Scientist: The target is the NifU C-terminal domain-containing protein of the NIF FeS cluster assembly system, from Chloroflexota: MREKVEEVLRKIRPSLGGTAVALIDFNEGIVKVKILTSSCAAGVPKDMALEILEDQLKEEVPEVKEVIAE

The starting antibody Fv has heavy (HC) and light (LC) variable domains: VH: EVQLVESGGGVVQPGRSLRLSCAASGFTFDTLSIHWVRQAPGKGLEWVAVIGYRNYGEYYADSVKGRFTISRDNSKSTLYLQMNNLRAEDTAVYYCARRPNFHSVPPGGFLFAFAYWGQGTLVTVSS VL: QSVLTQPPSVSAAPGQKVTISCSGSSSNIGSYAVSWYQQLPGTAPKLLIYDNSKRPSGIPDRFSGSKSGTSATLGITGLQTGDEADYYCGTFDSSRGGYVFGGGTKLTVL

Modelled complex:
């Protein structure tokens, strides 16, 4: 479960430009992540990154109910 | 089948306000960002605004910042664009647009693509 | 004053092929996936190409897309009179924090 979540994060990383996403916690279907934006490189907006991640995680990891940001 | 239907367009004088609506059906409304895109008569497409999933954020083109507000009502599956202090250059057909939801498409490959469009609603700002 | 530069018009005869260019920068085409849209007269845009080169279901394979560096290209072979339309490229632009379109290309089939 956690390993599968981290694999999904690696898959979407190239699509996010300068926006990075790190797993904080996965508990009771809630995936909590930290969104890191770089002042040196622009990336997709935080809420678009969360939308991509939630959509893909629900497809690949049935236990996921939602994704929230720290 | 996905449907997006815009309404609320009309003829208004400069300085006035209008509120556009986009009624959505055929998909889970509260899981996707939705955009407004406009097209002035005889001109090209111009992106206007987006509202993110769960109302995490709203982003605007520089041409409308401070005058337009995007919002959504997930219980009615409806997207809104509140347009204040309208100018002649805001005259356009306004479309709402949504990305594809393709299970077999690599993540992010369709983030910046608009697979679904409404038919548009015309806003004319004229004295 | 579109962010992405397209030729204003192109033309070719039925059955022939045409290409439409879209020129951008490292903040857009150089970094993000490009989409192409077809707009028939009096209608809303229709997604033609996404992720630089992929076709949605229902788009025939005579439509193709590619990207190199900060430029993208739409190719159309076997031109038909029904292909007469305006064509737009689009992508995310990180310097503006939003989506950008090309100025559009009018395709005439003579």
């Amino acid at each position: 479960m956690r390993e599968k979540v981290e694999e999904v994060l690696r898959k979407i990383r190239p699509s996010l430009g300068g926006t990075a996403v790190a797993l904080i916690d996965f508990n009771e279907g809630i995936v909590k992540v930290k969104i890191l934006t770089s002042s040196c490189a622009a990336g997709v907006p935080k809420d678009m990154a969360l939308e991509i991640l939630e959509d893909q995680l629900k497809e690949e990891v049935p236990e996921v109910k939602e994704v929230i940001a720290e | 089948e996905v449907q997006l239907v815009e309404s609320g367009g009309g003829v208004v004088q400069p300085g006035r306000s209008l509120r556009l609506s986009c009624a959505a059906s055929g998909f889970t409304f509260d899981t996707l960002s939705i955009h407004w895109v406009r097209q002035a008569p005889g001109k090209g497409l111009e992106w206007v605004a987006v509202i993110g999933y769960r109302n995490y954020g709203e982003y605007y083109a520089d041409s409308v910042k401070g005058r337009f507000t995007i919002s959504r009502d997930n219980s009615k599956s409806t997207l809104y664009l509140q347009m204040n202090n309208l100018r002649a250059e805001d005259t356009a057909v306004y479309y709402c647009a949504r990305r594809p939801n393709f299970h077999s498409v690599p993540p992010g490959g369709f983030l910046f693509a608009f697979a679904y469009w409404g038919q548009g609603t015309l806003v004319t700002v004229s004295s | 004053q579109s962010v992405l530069t397209q030729p204003p018009s192109v033309s070719a005869a039925p059955g022939q092929k045409v290409t439409i260019s879209c020129s951008g920068s490292s903040s857009n085409i150089g970094s993000y996936a490009v989409s192409w849209y077809q707009q028939l007269p009096g209608t809303a845009p229709k997604l033609l190409i996404y992720d630089n080169s992929k076709r949605p279901s229902g788009i025939p394979d005579r439509f193709s897309g590619s990207k190199s560096g900060t430029s993208a290209t739409l190719g159309i072979t076997g031109l038909q009179t029904g292909d007469e339309a305006d064509y737009y490229c689009g992508t995310f632009d990180s310097s503006r924090g939003g989506y950008v379109f090309g100025g559009g290309t009018k395709l005439t089939v003579l």

How does it sit?

Colleague: These structures and binding effects, however plausible, are computed rather than measured. Numbering is sequential along each chain, and residues without HC or LC are the target's.

The heavy chain faces an acidic helix. HC Ser33 hydrogen-bonds to Glu51, HC Arg54 forms salt bridges with Glu54 and Glu66, and HC Arg99 with Glu51 and Asp55. HC Leu111, HC Phe112 and LC Phe92 gather around Val44 in the neighbouring loop. This is our first reference, the best design so far.

Scientist: Is the variant with HC L32F/G109I and LC Y32F a stronger or weaker binder?

Colleague: Stronger, as predicted, so it becomes the reference. In CDR-H3, HC Ile109 packs against Ser15, which glycine hardly reached. LC Phe32 trades a hydrogen bond to the Ala42 backbone for packing along Ala42, Gly43 and Val44. HC 32 only grazes Glu51 either way. Added nonpolar contact may explain the gain, though no single change can be credited.

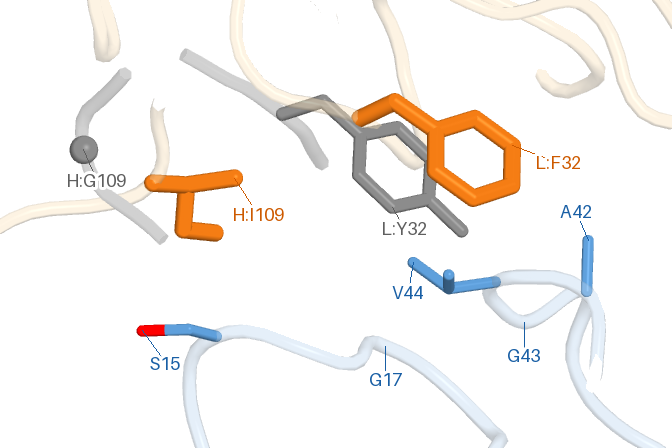
LC Y32F and HC G109I near Ser15 and Val44, with old side chains gray, new ones orange and target residues blue. The close-ups each come from a single predicted structure, whose polar contacts are dashed; the text follows the consensus of the predictions, so the two can differ.

Scientist: What would you expect from HC S33D/N101G?

Colleague: Much weaker binding, likely. No reliable pose emerges. HC Asn101 had little contact, but aspartate replaces the CDR-H1 serine that bonded to Glu51, and the two acids may repel.

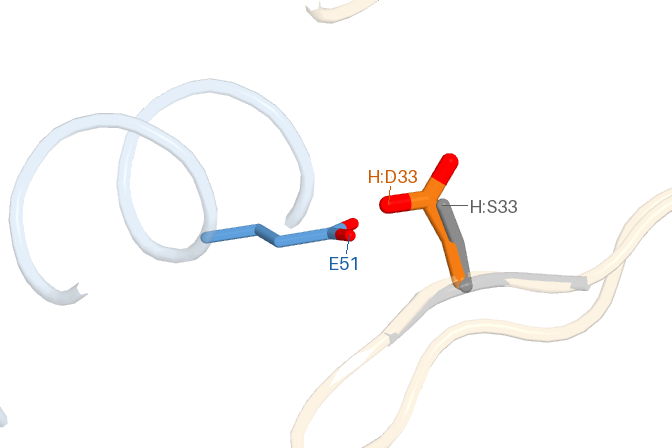
HC S33D beside Glu51, laid onto the earlier pose.

Scientist: Does HC Y59Q/F102L weaken the interaction?

Colleague: Yes, it is predicted to. HC Tyr59 bonded to Asp47 and covered Met48, whereas glutamine rests on Pro45. HC Leu102 meets Asp55 and Lys58, giving up phenylalanine's packing on Gln56 and Glu59 and a backbone hydrogen bond. Either loss could matter.

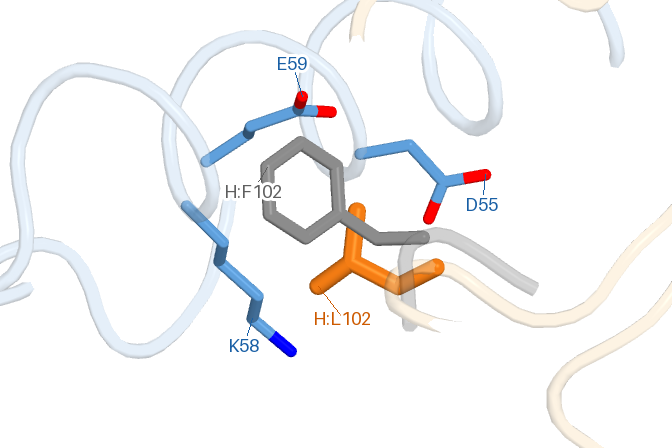
HC F102L near Asp55, Lys58 and Glu59, with the old binder laid onto the new pose.

Scientist: Would HC G52S/L111F help or hurt?

Colleague: Help, by prediction, and both carry forward. HC Ser52 gives Glu51 another hydrogen bond, which suits a carboxylate. HC Phe111 keeps leucine's contacts with Met48 and Ile52 and also reaches Glu51. The pose shifts too, so the gain may not be purely local.

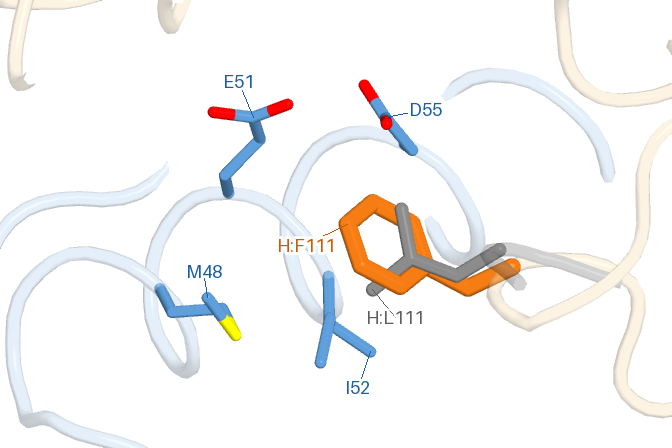
HC L111F near Met48, Glu51 and Ile52, with the old binder laid onto the new pose.

Scientist: Is LC F32W stronger or weaker than the reference?

Colleague: Weaker, in the prediction. This CDR-L1 phenylalanine now spans two target loops, touching Ser15, Leu16, Gly17 and Val44. Tryptophan meets only Gly43 and Val44, and LC Phe92 loses Val44. The larger ring seems to fit poorly between the loops.

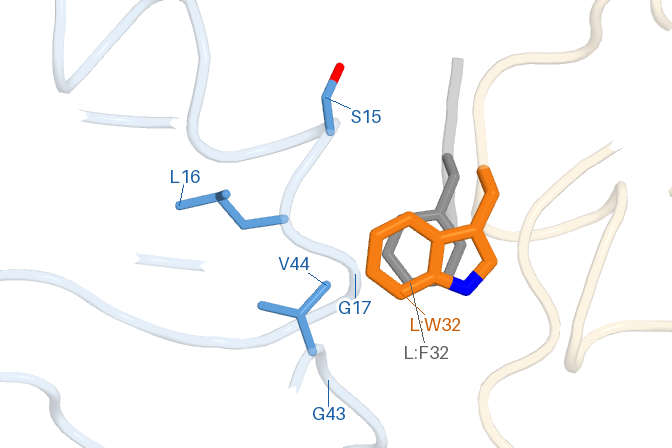
LC F32W near Ser15, Leu16, Gly17 and Val44.

Scientist: What should I expect from HC Y53L with LC F92K?

Colleague: Expect far weaker binding, with no dependable pose. Leucine cannot make HC Tyr53's hydrogen bonds to Glu54 and Asp55, and lysine puts a charge where LC Phe92 covered the nonpolar Val44, Pro45 and Met48. Either could be responsible.

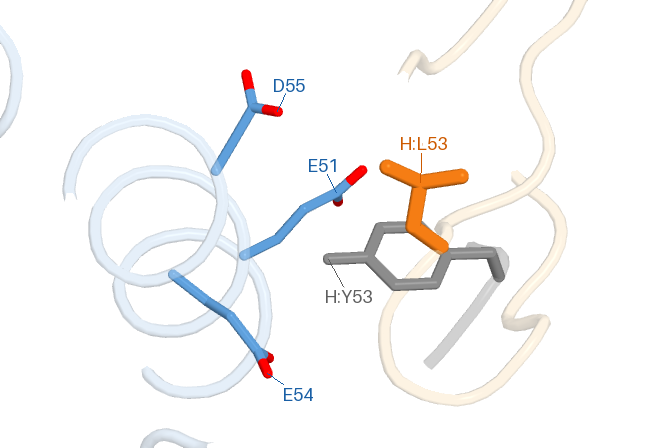
HC Y53L near Glu51, Glu54 and Asp55.

Scientist: Does HC I109K with LC S94G weaken binding?

Colleague: Yes, the modelled interaction weakens. HC Ile109 lay against Ile12 and Ser15, while lysine only brushes Ser15. Glycine gives up LC Ser94's packing on Ala42 and Gly43. Thinner contact with both loops probably costs it.

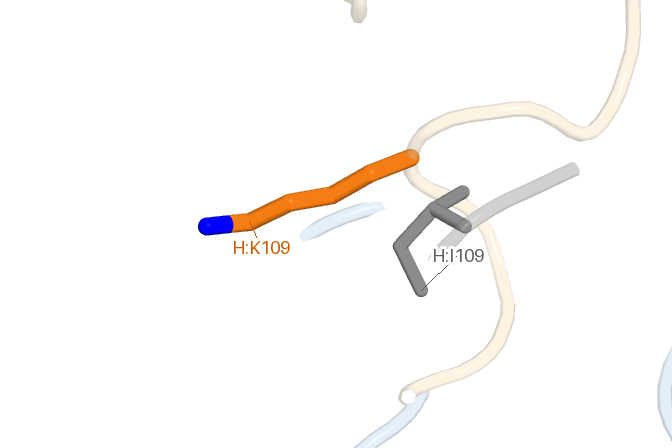
HC I109K, with the old binder laid onto the new pose and no target residue near enough to draw.

Scientist: Would LC F92I/S94G help or hurt?

Colleague: Hurt, as computed. In CDR-L3, isoleucine scarcely reaches Val44, where the ring covered Val44, Pro45 and Met48. Glycine again loosens contact with Ala42 and Gly43, and the pose moves. Being nonpolar may not suffice at LC 92 without the reach.

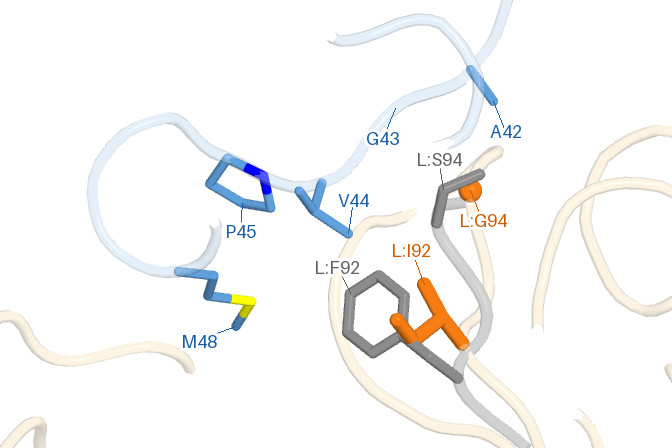
LC F92I/S94G near Ala42, Val44, Pro45 and Met48.

Scientist: Is HC S33A/R54E/F110Y stronger or weaker?

Colleague: Predicted weaker. Alanine cannot hydrogen-bond to Glu51. HC Arg54 paired with Glu54 and bonded to the Val67 backbone; glutamate finds Lys58 but sits near Glu54's like charge. HC Tyr110 largely loses phenylalanine's packing on Asp55, Gln56 and Glu59. All three could contribute.

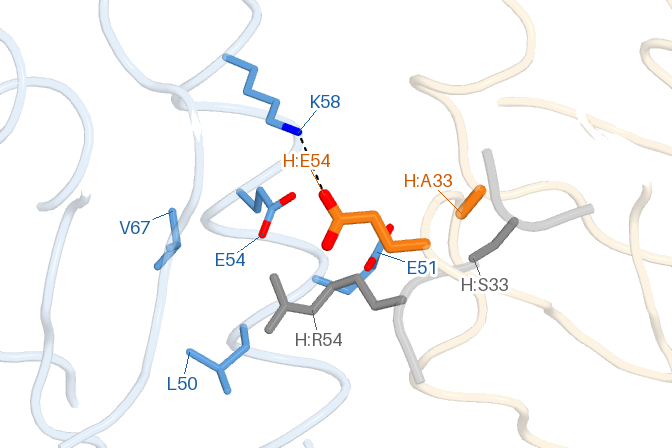
HC R54E/S33A near Glu51, Glu54, Lys58 and Val67.

Scientist: What would you expect with HC S33D/F111L?

Colleague: Weaker binding, likely. HC Asp33 replaces a hydrogen bond to Glu51 with a like-charge encounter, and HC Leu111 keeps Ile52 but loses Met48 and Glu51. A pose survives this time, so that aspartate does not always prevent one.

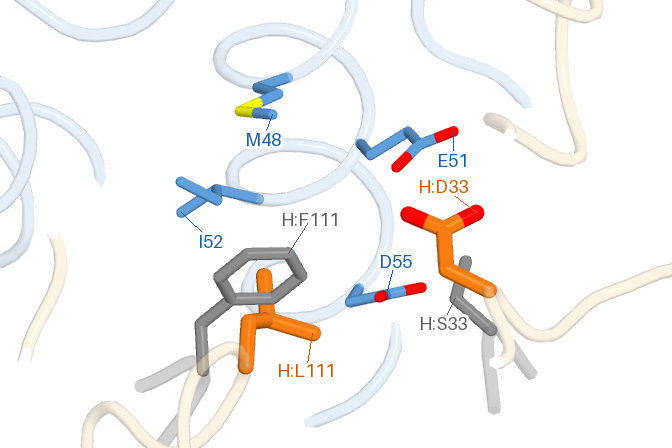
HC F111L/S33D near Met48, Glu51 and Ile52.

Scientist: Does HC R54H/F111E weaken the interaction?

Colleague: Yes, severely in the prediction, leaving no trustworthy pose. Histidine is shorter than arginine and mostly neutral, a poor partner for Glu54. Glutamate brings charge to Met48 and Ile52, beside Glu51. Both are plausible causes.

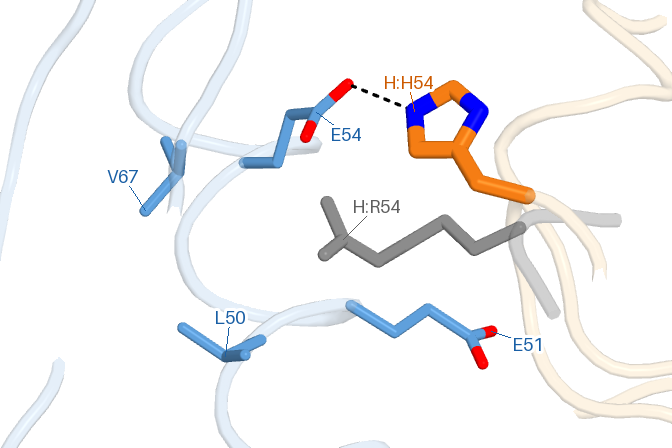
HC R54H near Leu50, Glu51, Glu54 and Val67.

Scientist: Would HC Y59F/F112I help or hurt?

Colleague: Hurt badly, by prediction, with no convincing pose. HC Tyr59 packed on Met48 and HC Phe112 on Ile52. Both replacements are nonpolar, and those contacts don't explain so large a drop.

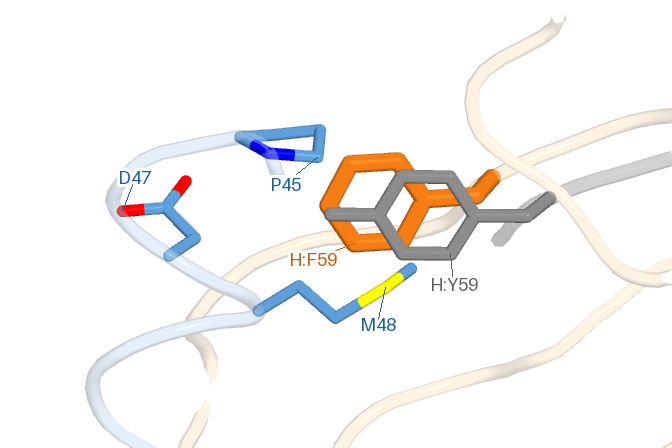
HC Y59F near Pro45, Asp47 and Met48.

Scientist: Is HC R54N/I109Y stronger or weaker?

Colleague: Far weaker, as modelled. HC Tyr109 keeps the contacts with Ile12 and Ser15, but HC Asn54 loses the salt bridge, the Val67 bond and the packing on Leu50 and Glu51. That points toward the missing arginine, without clearing the tyrosine.

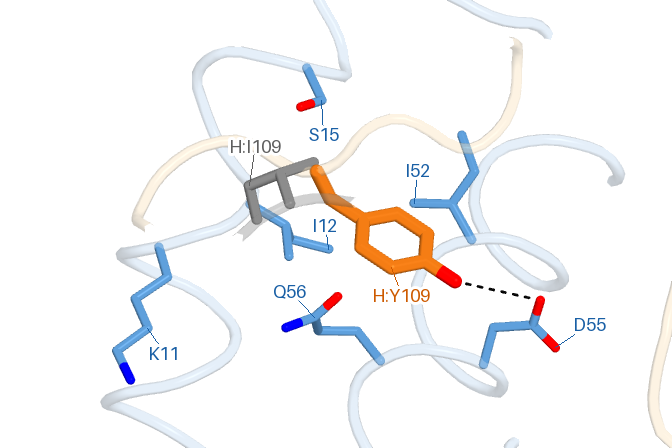
HC I109Y near Lys11, Ile12 and Ser15.

Scientist: What do you expect from HC S33M/F112R?

Colleague: Much weaker binding, probably, and no pose is credible. Methionine lacks the hydroxyl that bonded to Glu51, while arginine puts a charge where a ring met Ile52. Neither seems suited to its surroundings.

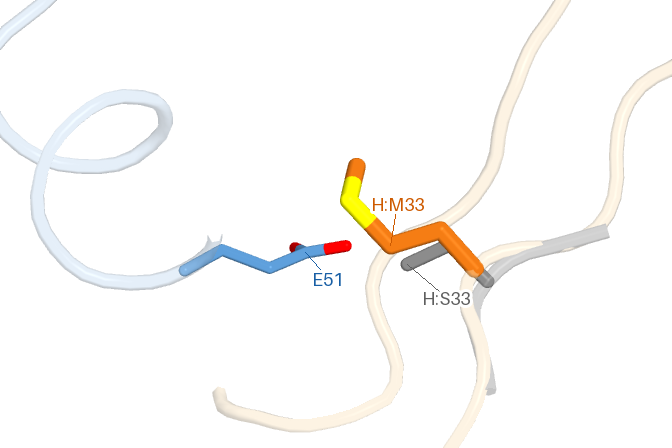
HC S33M beside Glu51, laid onto the earlier pose.

Scientist: Does HC T31D weaken the interaction?

Colleague: No, it is predicted to tighten, giving a new reference. Neither residue at this CDR-H1 position touches the target consistently, so contacts don't explain the gain.

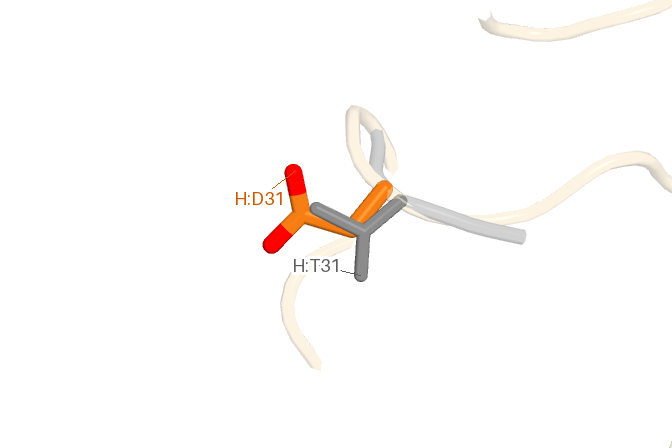
HC T31D, with no target residue near enough to draw.

Scientist: Would HC G108I help or hurt?

Colleague: Hurt greatly, in the prediction. The backbone hydrogen bond from HC Gly108 to Gln56 disappears, and HC Arg99 and HC Phe110 both lose Glu59. CDR-H3 may need glycine's small size or flexibility to lie against this helix.

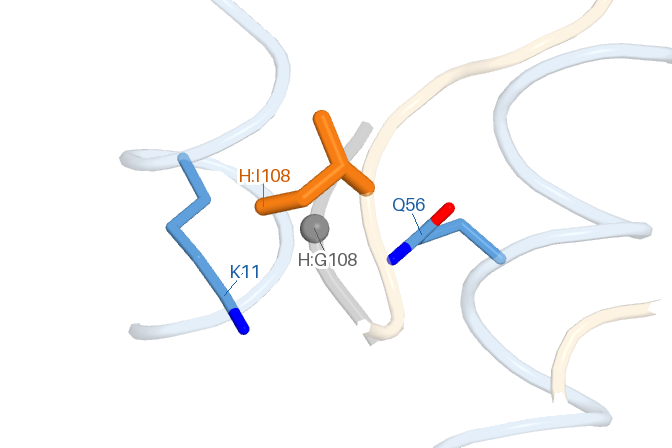
HC G108I near Lys11 and Gln56.

Scientist: Is HC S52R/Y59M stronger or weaker?

Colleague: Neither. It is predicted about on par, and the reference stays. HC Arg52 replaces a hydrogen bond with salt bridges to Asp47 and Glu51, but HC Met59 largely loses tyrosine's packing on Pro45 and Met48. HC Arg54 also trades Leu50, Glu51 and Val67 for Glu66. Gains and losses may cancel.

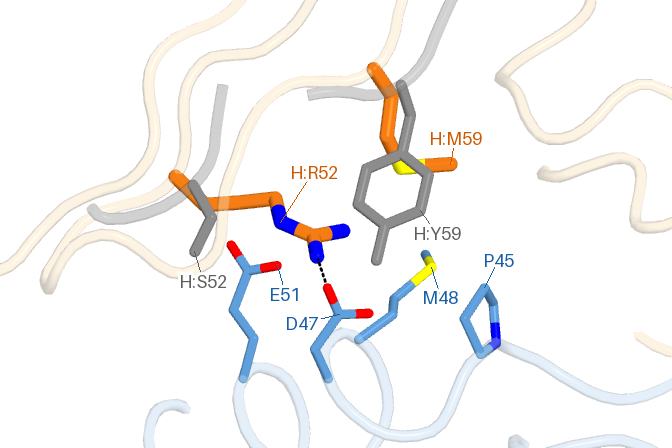
HC S52R/Y59M near Pro45, Asp47, Met48 and Glu51.

Scientist: What would you expect from HC G57K/N101S?

Colleague: Stronger binding, probably, and both are kept. In CDR-H2, HC Lys57 packs against Asp47, where glycine had no lasting contact. HC 101 only skims Glu59 either way. Positive charge near an acid may help, though no salt bridge appears and the changes aren't separated.

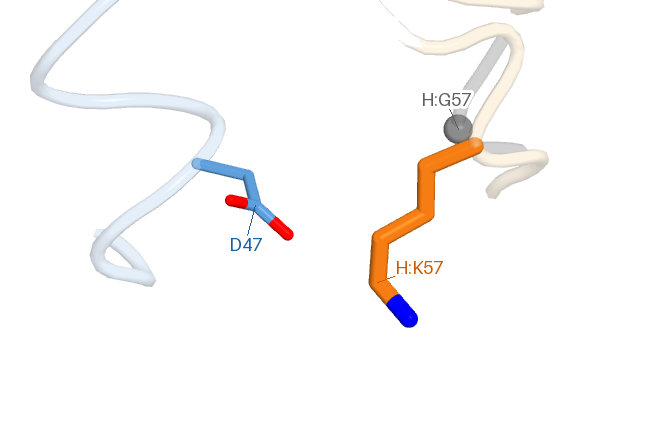
HC G57K beside Asp47.

Scientist: Which design is best overall?

Colleague: That last variant, predicted to bind far better than the start, with a confidently modelled interface. It carries HC T31D/L32F/G52S/G57K/N101S/G109I/L111F and LC Y32F: VH: EVQLVESGGGVVQPGRSLRLSCAASGFTFDDFSIHWVRQAPGKGLEWVAVISYRNYKEYYADSVKGRFTISRDNSKSTLYLQMNNLRAEDTAVYYCARRPSFHSVPPGIFFFAFAYWGQGTLVTVSS VL: QSVLTQPPSVSAAPGQKVTISCSGSSSNIGSFAVSWYQQLPGTAPKLLIYDNSKRPSGIPDRFSGSKSGTSATLGITGLQTGDEADYYCGTFDSSRGGYVFGGGTKLTVL

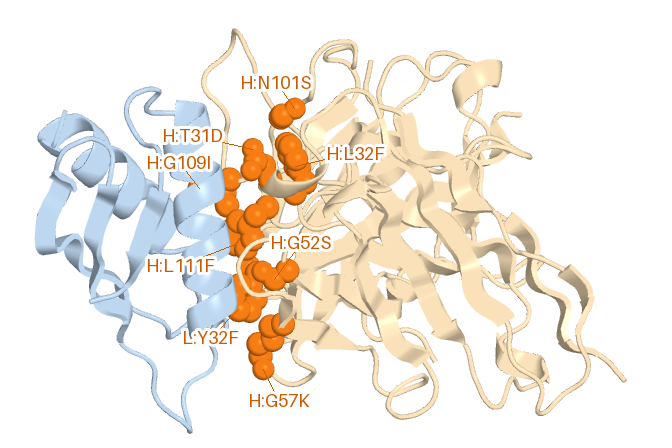
The final complex, target pale blue and binder pale orange, with side chains that differ from the start as orange spheres.

Scientist: So what does this target want?

Colleague: Along the acidic helix, the predictions favor hydrogen-bond donors and positive charge: serines at HC 33 and 52 for Glu51, HC Tyr53 and HC Arg54 for Glu54, HC Arg99 for Asp55 and Glu59, and perhaps HC Lys57 by Asp47.

For packing, they favor aromatics: HC Phe111 and Phe112 on Ile52, HC Tyr59 and LC Phe92 on Met48, HC Phe110 along the helix, and LC Phe32 between the loops. HC Ile109 suits Ile12 and Ser15, and HC Gly108 lets the backbone meet Gln56.

They disfavor bulk at HC 108 and tryptophan at LC 32. Less certainly, since those changes came in combination, they argue against acids directly facing Glu51 or Glu54, charges on the nonpolar patches, and trimming the rings that cover them.